Researcher: The target is an aminotransferase class I/class II large domain-containing protein from a Candidatus Rokubacteria bacterium, possibly just one domain of it. Its sequence is: MAGEFDRRRHAIVDGLNRIPGIRCPMPQGAFYAFPDVAGLFGRRWRGKPLRGSADVTTFLLEAARVAVVPGADFGSDRHLRLSYACGLDSIEEGLRRIGTACDGLGS

The starting design is a 74-residue minibinder: MSEVMKEMREFIKNDEVLKDVPNLGDGEGDNPFPLYSIAKLLRILVVKSGDKDLIERYDKVLNRLKKEVEEISQ

Modelled complex:
């Protein structure tokens, strides 16, 4: 149990931190990671700048087909909230799609 | 886990529009707030499908989940 949690936690944190513009501290307890995505703000998707967490989550849903919670729903517009309680396969696929989509963002 | 949470999770898991979207927002627990946040977001894809029957069926479950979240927030 504890070993599986640690693997999922490290997979999601390390994967997020490899994405330019995303900075994710290692979470302490709970099943959630809170990446800071303000480094993506101003980057453009379909000619429009990303301006907050809701723009980022809409971008990730439409461009990467990955569902994550905008931090605005939890009082922080510069963060997302990700769960790593799901299976490792979903984590790795989600991270791959997020990375590919972010590579495609414009300046 | 409530019955409406089970319905929403099964809807997302099995629907042809939604099933291939990795869901990294819902923690699979008894807390309906993350599930509701994700379900609101996924509605974007449901609406884009243009399938009026799908939209109606999804919105029925979404509205029941919204009520559950509101009751807990009271």
């Amino acid at each position: 149990m504890a070993g599986e949690f640690d693997r999922r936690r490290h997979a999601i944190v390390d994967g997020l931190n490899r994405i330019p513009g995303i900075r994710c501290p290692m979470p302490q307890g709970a099943f959630y990671a809170f990446p800071d995505v303000a480094g993506l703000f101003g980057r453009r998707w379909r000619g429009k700048p990303l301006r907050g967490s809701a723009d980022v989550t809409t971008f990730l849903l439409e461009a990467a087909r990955v569902a994550v919670v905008p931090g605005a729903d939890f009082g922080s517009d510069r963060h997302l909230r990700l769960s790593y309680a799901c299976g490792l396969d979903s984590i790795e696929e989600g991270l791959r799609r997020i990375g590919t989509a972010c590579d495609g963002l414009g300046s | 886990m409530s019955e409406v949470m089970k319905e929403m999770r099964e809807f997302i898991k099995n629907d042809e529009v939604l099933k291939d979207v990795p869901n990294l927002g819902d923690g699979e627990g008894d807390n309906p707030f993350p599930l509701y946040s994700i379900a609101k977001l996924l509605r974007i894809l449901v609406v884009k499908s243009g399938d009026k029957d799908l939209i109606e069926r999804y919105d029925k479950v979404l509205n029941r989940l919204k009520k559950e979240v509101e009751e807990i927030s009271q």

How does it sit on the target?

Modeller: Every structure and outcome here is a prediction, with no binding measurement behind it. A binder loop runs along the target, with P22, L24 and G25 making backbone hydrogen bonds to target A67, and L24 another to target S83. The L24 side chain lies against a nonpolar patch. From the binder's second helix, I38, L41, I44 and L45 cover the surface around target L61 and A67, flanked by polar contacts with target D73 and E62.

Researcher: What does P34D do? That binder proline rests against target R81.

Modeller: The variant ranks lower than the start, which remains the parent, meaning the best design so far. D34 forms a salt bridge with target R81, so the contacts alone don't explain the result. Possibly the charge costs more in lost hydration than the pairing returns.

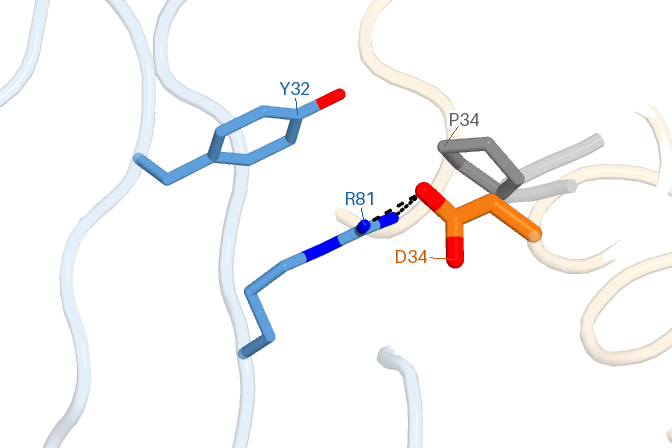
P34D beside target Y32 and R81, with the old side chain gray, the new one orange and target residues blue. Dashes in these pictures mark polar contacts in a single prediction; a bond that most other predictions lack is treated as absent in the text.

Researcher: And L41R with I44E? L41 touches target T57, L61 and A67, and I44 touches target L61 and E62.

Modeller: The pair comes out far behind in the prediction. R41 meets target T57 and P70, while E44 keeps its neighbours but brings a negative charge close to target E62. That repulsion and the burden of charges on a largely nonpolar surface are plausible causes, though their shares can't be separated.

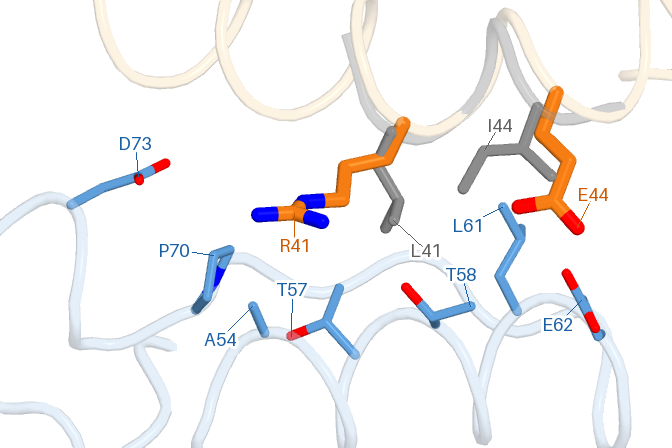
L41R and I44E with target T57, L61, E62 and P70.

Researcher: Suppose two leucines become methionine, L24M and L41M. L24 lies against target V66, L82 and I91, and L41 is in its spot by target L61.

Modeller: This scores far below the parent. M24 keeps the backbone bonds and reaches target I12, V66 and G94, while M41 shifts to target T57 and T58. Binder L42 picks up target A67, and binder I38 loses target V69. The helix may sit less well, but this variant alone can't assign the loss to either replacement.

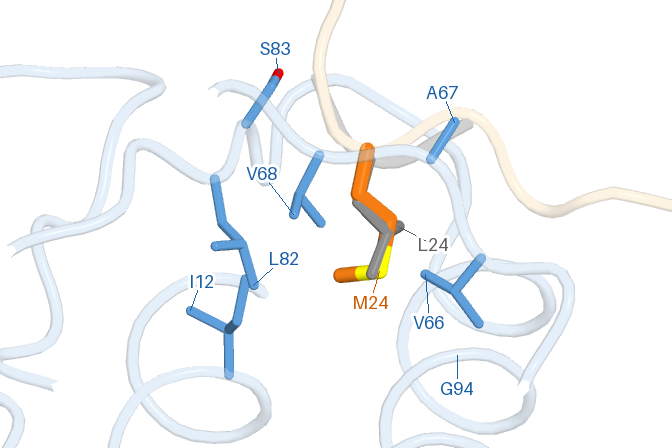
L24M among target I12, V66, L82 and G94.

Researcher: What about G27M with L41N? G27 only grazes target Y32 and S83, whereas L41 presses on target T57, L61 and A67.

Modeller: Together they are expected to reduce affinity sharply. M27 gains contact with target F31, Y32 and A85, but N41 hardly reaches the surface. A short polar side chain probably leaves that patch poorly covered, although losing the glycine's flexibility could also matter.

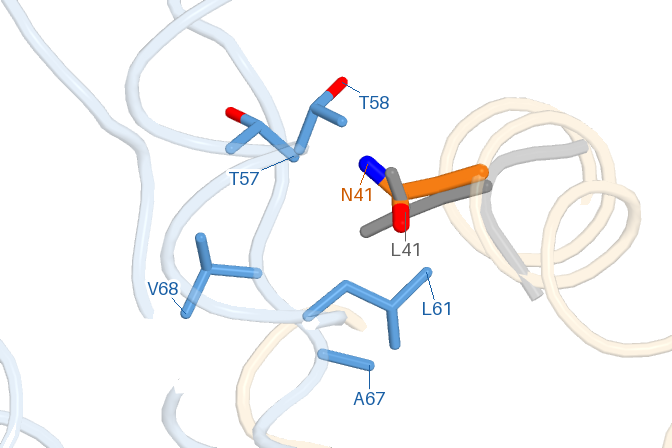
L41N facing target T57, T58, L61 and V68.

Researcher: How do P22V and L24F fare? P22 sits on target V66, G94 and R97, and L24 on target V66, L82 and I91.

Modeller: The variant ranks higher, and both replacements carry into the new parent. V22 touches target S90 and G94 and adds a backbone hydrogen bond to target R65, which makes sense because valine has the amide hydrogen that proline lacks. F24 keeps the leucine's partners and adds target I12, V68, C86 and G94. Binder D20 also gains a salt bridge to target R65, while binder S37 slips off target V69. Better backbone pairing, fuller packing or both could account for the gain.

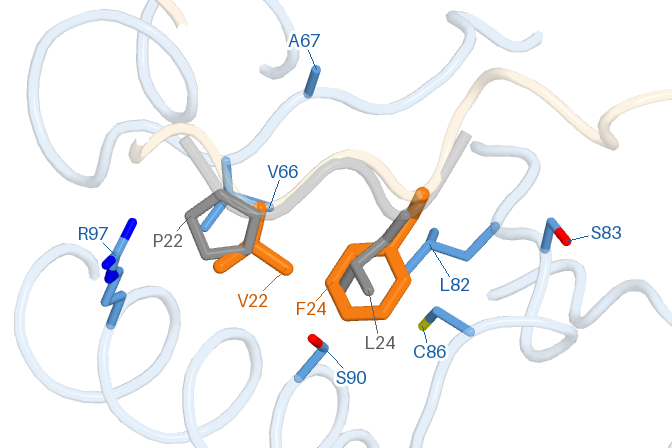
P22V and L24F with target V66, A67, L82, C86 and S90.

Researcher: D20 now pairs with target R65 and has a backbone hydrogen bond to target R97. What happens with D20N?

Modeller: It ranks about level, so the parent stays. The bond to target R97 survives, but the salt bridge goes, as does binder V17's bond to target R65. New contacts from binder V21 to target L61 and binder L45 to target R65 may compensate.

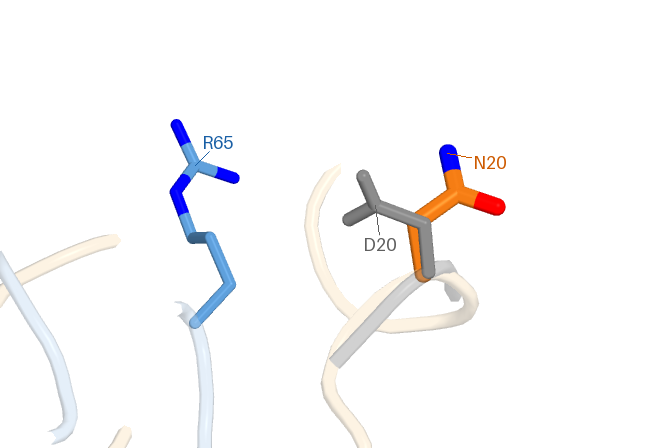
D20N next to target R65.

Researcher: And K48N? The lysine forms a salt bridge with target E62 but lies near the positive target R46.

Modeller: The prediction is essentially unchanged. N48 hydrogen bonds to target E62. Giving up an attraction and a repulsion together may roughly cancel out.

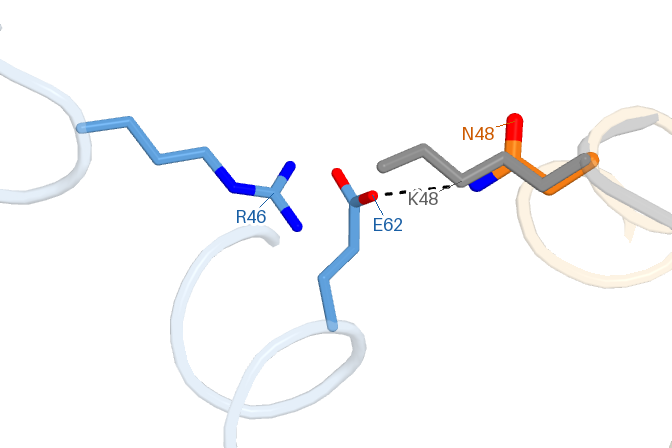
K48N with target R46 and E62.

Researcher: What does L41F do to the leucine's seat on target T57, L61 and A67?

Modeller: It scores alongside the parent. F41 rests on target T57 and P70, the same partners arginine has in the L41R, I44E variant. Leucine's exact contacts therefore seem dispensable, at least when a large nonpolar ring takes its place.

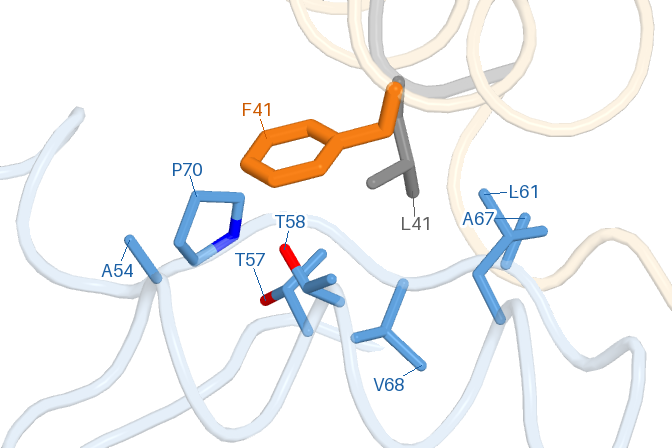
L41F among target T57, L61, A67 and P70.

Researcher: Its binder neighbour L42 only brushes target L61 and A67. How does L42N do?

Modeller: No real change in affinity is expected. N42 stays just as marginal, while binder V21 and S37 gain contact with target L61 and V69 respectively. This position is probably peripheral enough to accept a polar group.

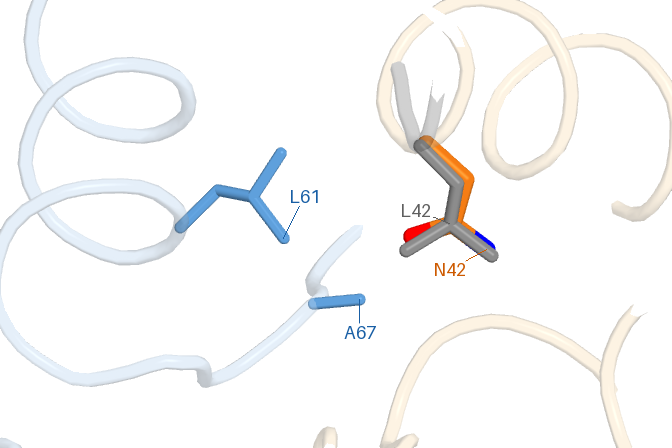
L42N near target L61 and A67.

Researcher: Take V21D with V22Y. V21 lies on target R65 and V66, and V22 on target S90 and G94.

Modeller: That combination ranks lower. D21 scarcely meets target R65, and Y22 keeps its backbone bonds but turns to target E93 and R97. Binder D20 loses its salt bridge and backbone bond, and binder F24 loses target I12. The loop seems to be unsettled, whether by the charge, the bulky ring or both.

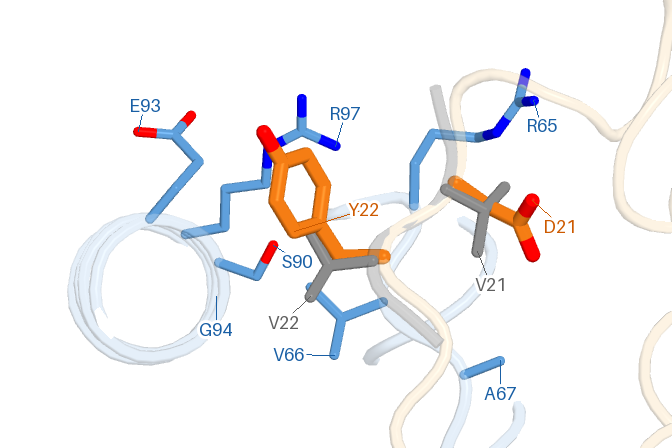
V21D and V22Y with target R65, V66, E93 and R97.

Researcher: What about P34N? In this parent the proline only skims target R81.

Modeller: It comes out roughly even. N34 hydrogen bonds to target Y32 and R81, while binder G25 loses its backbone bond to target A67, perhaps an equal trade. This suggests that aspartate's trouble here is its charge more than the missing proline, though the parents differ.

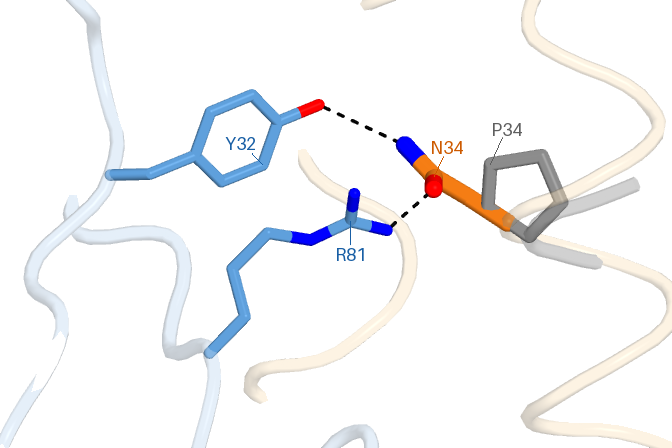
P34N beside target Y32 and R81.

Researcher: And D20E with I44N? D20 has its salt bridge to target R65, and I44 leans on target L61 and E62.

Modeller: The variant scores about the same as the parent. E20 keeps only the backbone bond to target R97, and N44 makes little contact. As with D20N, binder V17 loses its bond while binder V21 and L45 gain packing. Neither the salt bridge nor the isoleucine appears essential.

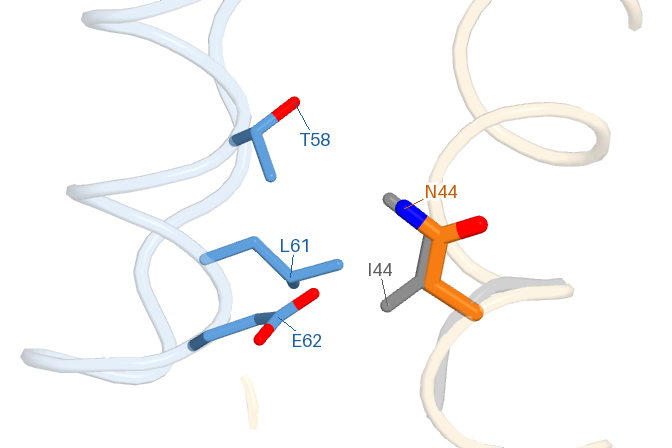
I44N facing target T58, L61 and E62.

Researcher: Binder F33 has no consistent contact with the target. Does F33Y change anything?

Modeller: The ranking hardly moves. Y33 reaches target D73, but a contact at the polar rim probably offers little over contact with water.

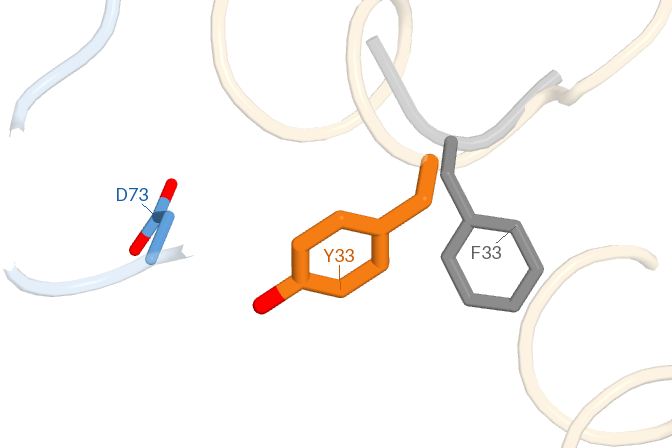
F33Y with target D73.

Researcher: How about V17E with I44L? V17 hydrogen bonds through its backbone to target R65, and I44 touches target L61 and E62.

Modeller: Predicted affinity stays about where it is. E17 keeps the bond, which needs no particular side chain. L44 settles on target T58 and L61, and binder K48 loses its salt bridge to target E62, another hint that this pairing contributes little.

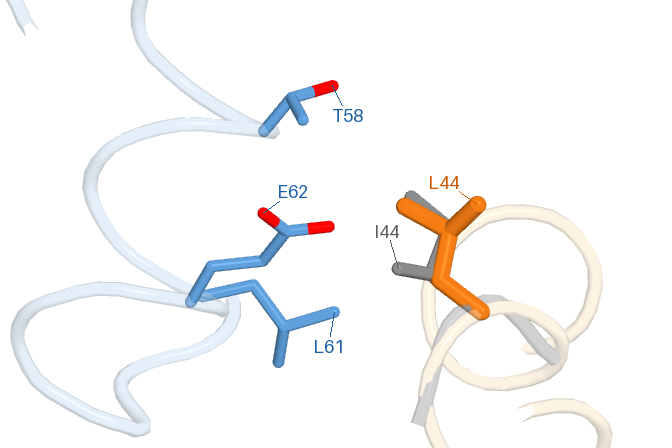
I44L against target T58, L61 and E62.

Researcher: What of L42I with K48M? L42 is at the fringe of target L61 and A67, and K48 sits by target R46 and E62.

Modeller: They come out neither ahead nor behind. I42 packs against target A67 and M48 against target E62, while binder V21 loses target V66. Binder position 48 apparently doesn't need a charge.

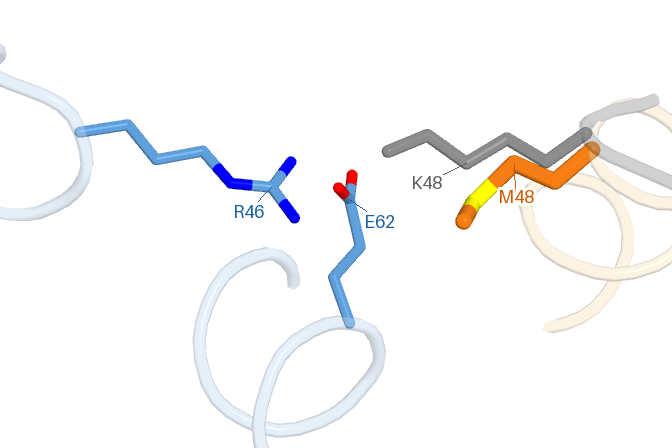
K48M near target R46 and E62.

Researcher: L45 rests on target L61. What does L45Q do?

Modeller: It is expected to reduce affinity. Q45 still touches target L61, and binder V21 now does too, so lost contact isn't the explanation. More likely, a polar amide gives up water there and gets no hydrogen bond back from the leucine side chain.

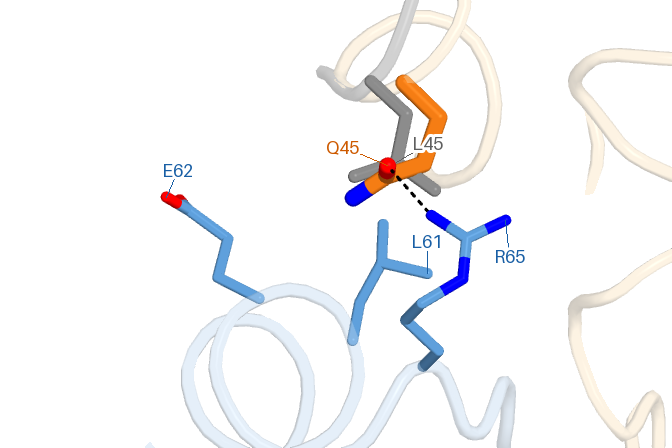
L45Q with target L61, E62 and R65.

Researcher: And L45I, at that same contact with target L61?

Modeller: This one ranks with the parent. I45 and binder V21 both meet target L61, the same pattern as with glutamine. The different outcomes suggest that nonpolar character matters more here than exact shape.

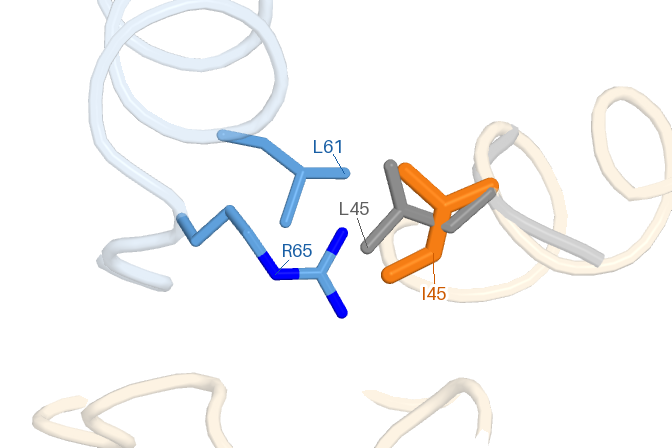
L45I beside target L61 and R65.

Researcher: What if D20F puts a ring in place of the aspartate paired with target R65?

Modeller: It scores close to the parent, which still carries only P22V and L24F. F20 retains the backbone bond to target R97 without the salt bridge. Binder V17 loses its bond to target R65, and binder V21 gains target L61. Side-chain identity seems to matter little at binder position 20.

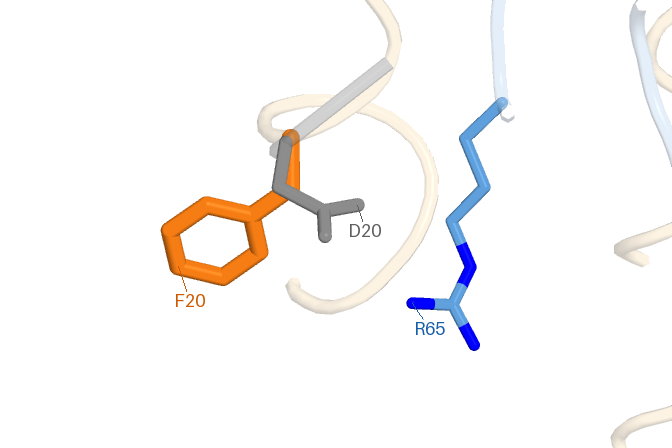
D20F next to target R65.

Researcher: How does F24M fare? The ring touches target I12, V66, V68, L82, C86, I91 and G94.

Modeller: It comes out ahead in the prediction and becomes the parent. M24 keeps the backbone bonds to target A67 and S83, but its packing narrows to target I12, V66 and G94. Meanwhile binder V21 gains target L61, and binder S37 regains target V69. Those gains also appear with L42N without benefit, so they aren't a full explanation. A flexible side chain may simply fit with less strain than the ring.

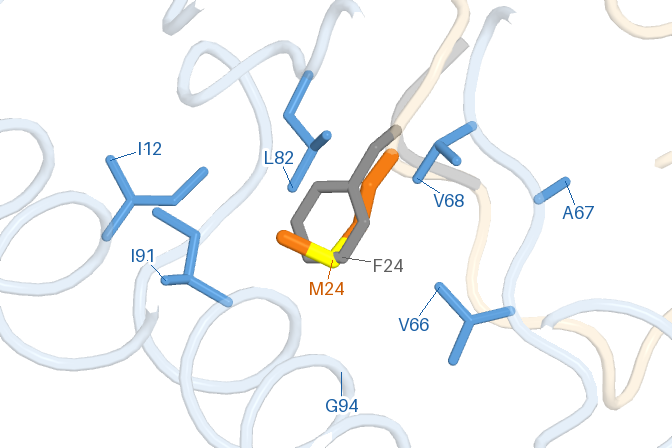
F24M among target I12, V66, L82, I91 and G94.

Researcher: Which design is best overall?

Modeller: The one with P22V and L24M relative to the start. It ranks far higher than the starting design, and its interface is predicted with confidence. Its sequence is: MSEVMKEMREFIKNDEVLKDVVNMGDGEGDNPFPLYSIAKLLRILVVKSGDKDLIERYDKVLNRLKKEVEEISQ

Because it contains M24, the large drop with L24M and L41M probably comes from L41M, though that variant also has proline at binder position 22.

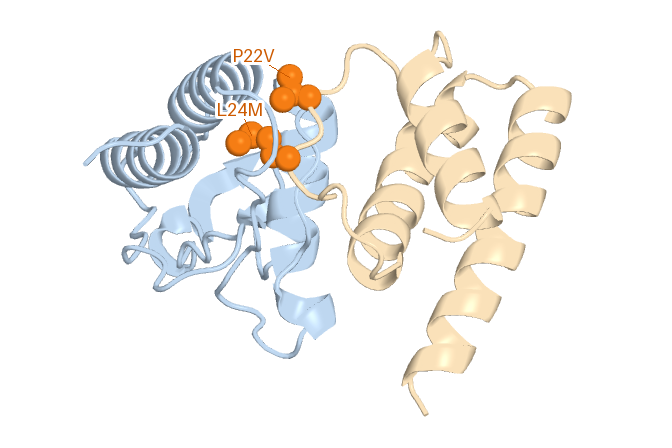
The whole final complex, with the target pale blue, the binder pale orange and the changed side chains, V22 and M24, as orange spheres.

Researcher: So what does this target want from a binder?

Modeller: The predictions favor a loop whose backbone pairs with target R65, A67 and S83, with valines at binder positions 21 and 22. At binder position 24 they favor methionine over phenylalanine, despite the ring's wider contacts. On the helix, they favor nonpolar cover around target T57 and L61: leucine or phenylalanine at binder position 41, and leucine or isoleucine at 45. Binder S37 and I38 also sit in the interface, but no variant tests them. Binder positions 17, 20, 33, 42, 44 and 48 tolerate a range of replacements without gain.

The things to avoid are aspartate at binder position 34 and glutamine at 45. Arginine, asparagine or methionine at 41, glutamate at 44, methionine at 27, and aspartate at 21 with tyrosine at 22 are also suspect, though seen only in paired replacements. Overall, backbone pairing and well-fitted nonpolar side chains appear to count for more in these predictions than salt bridges at the rim.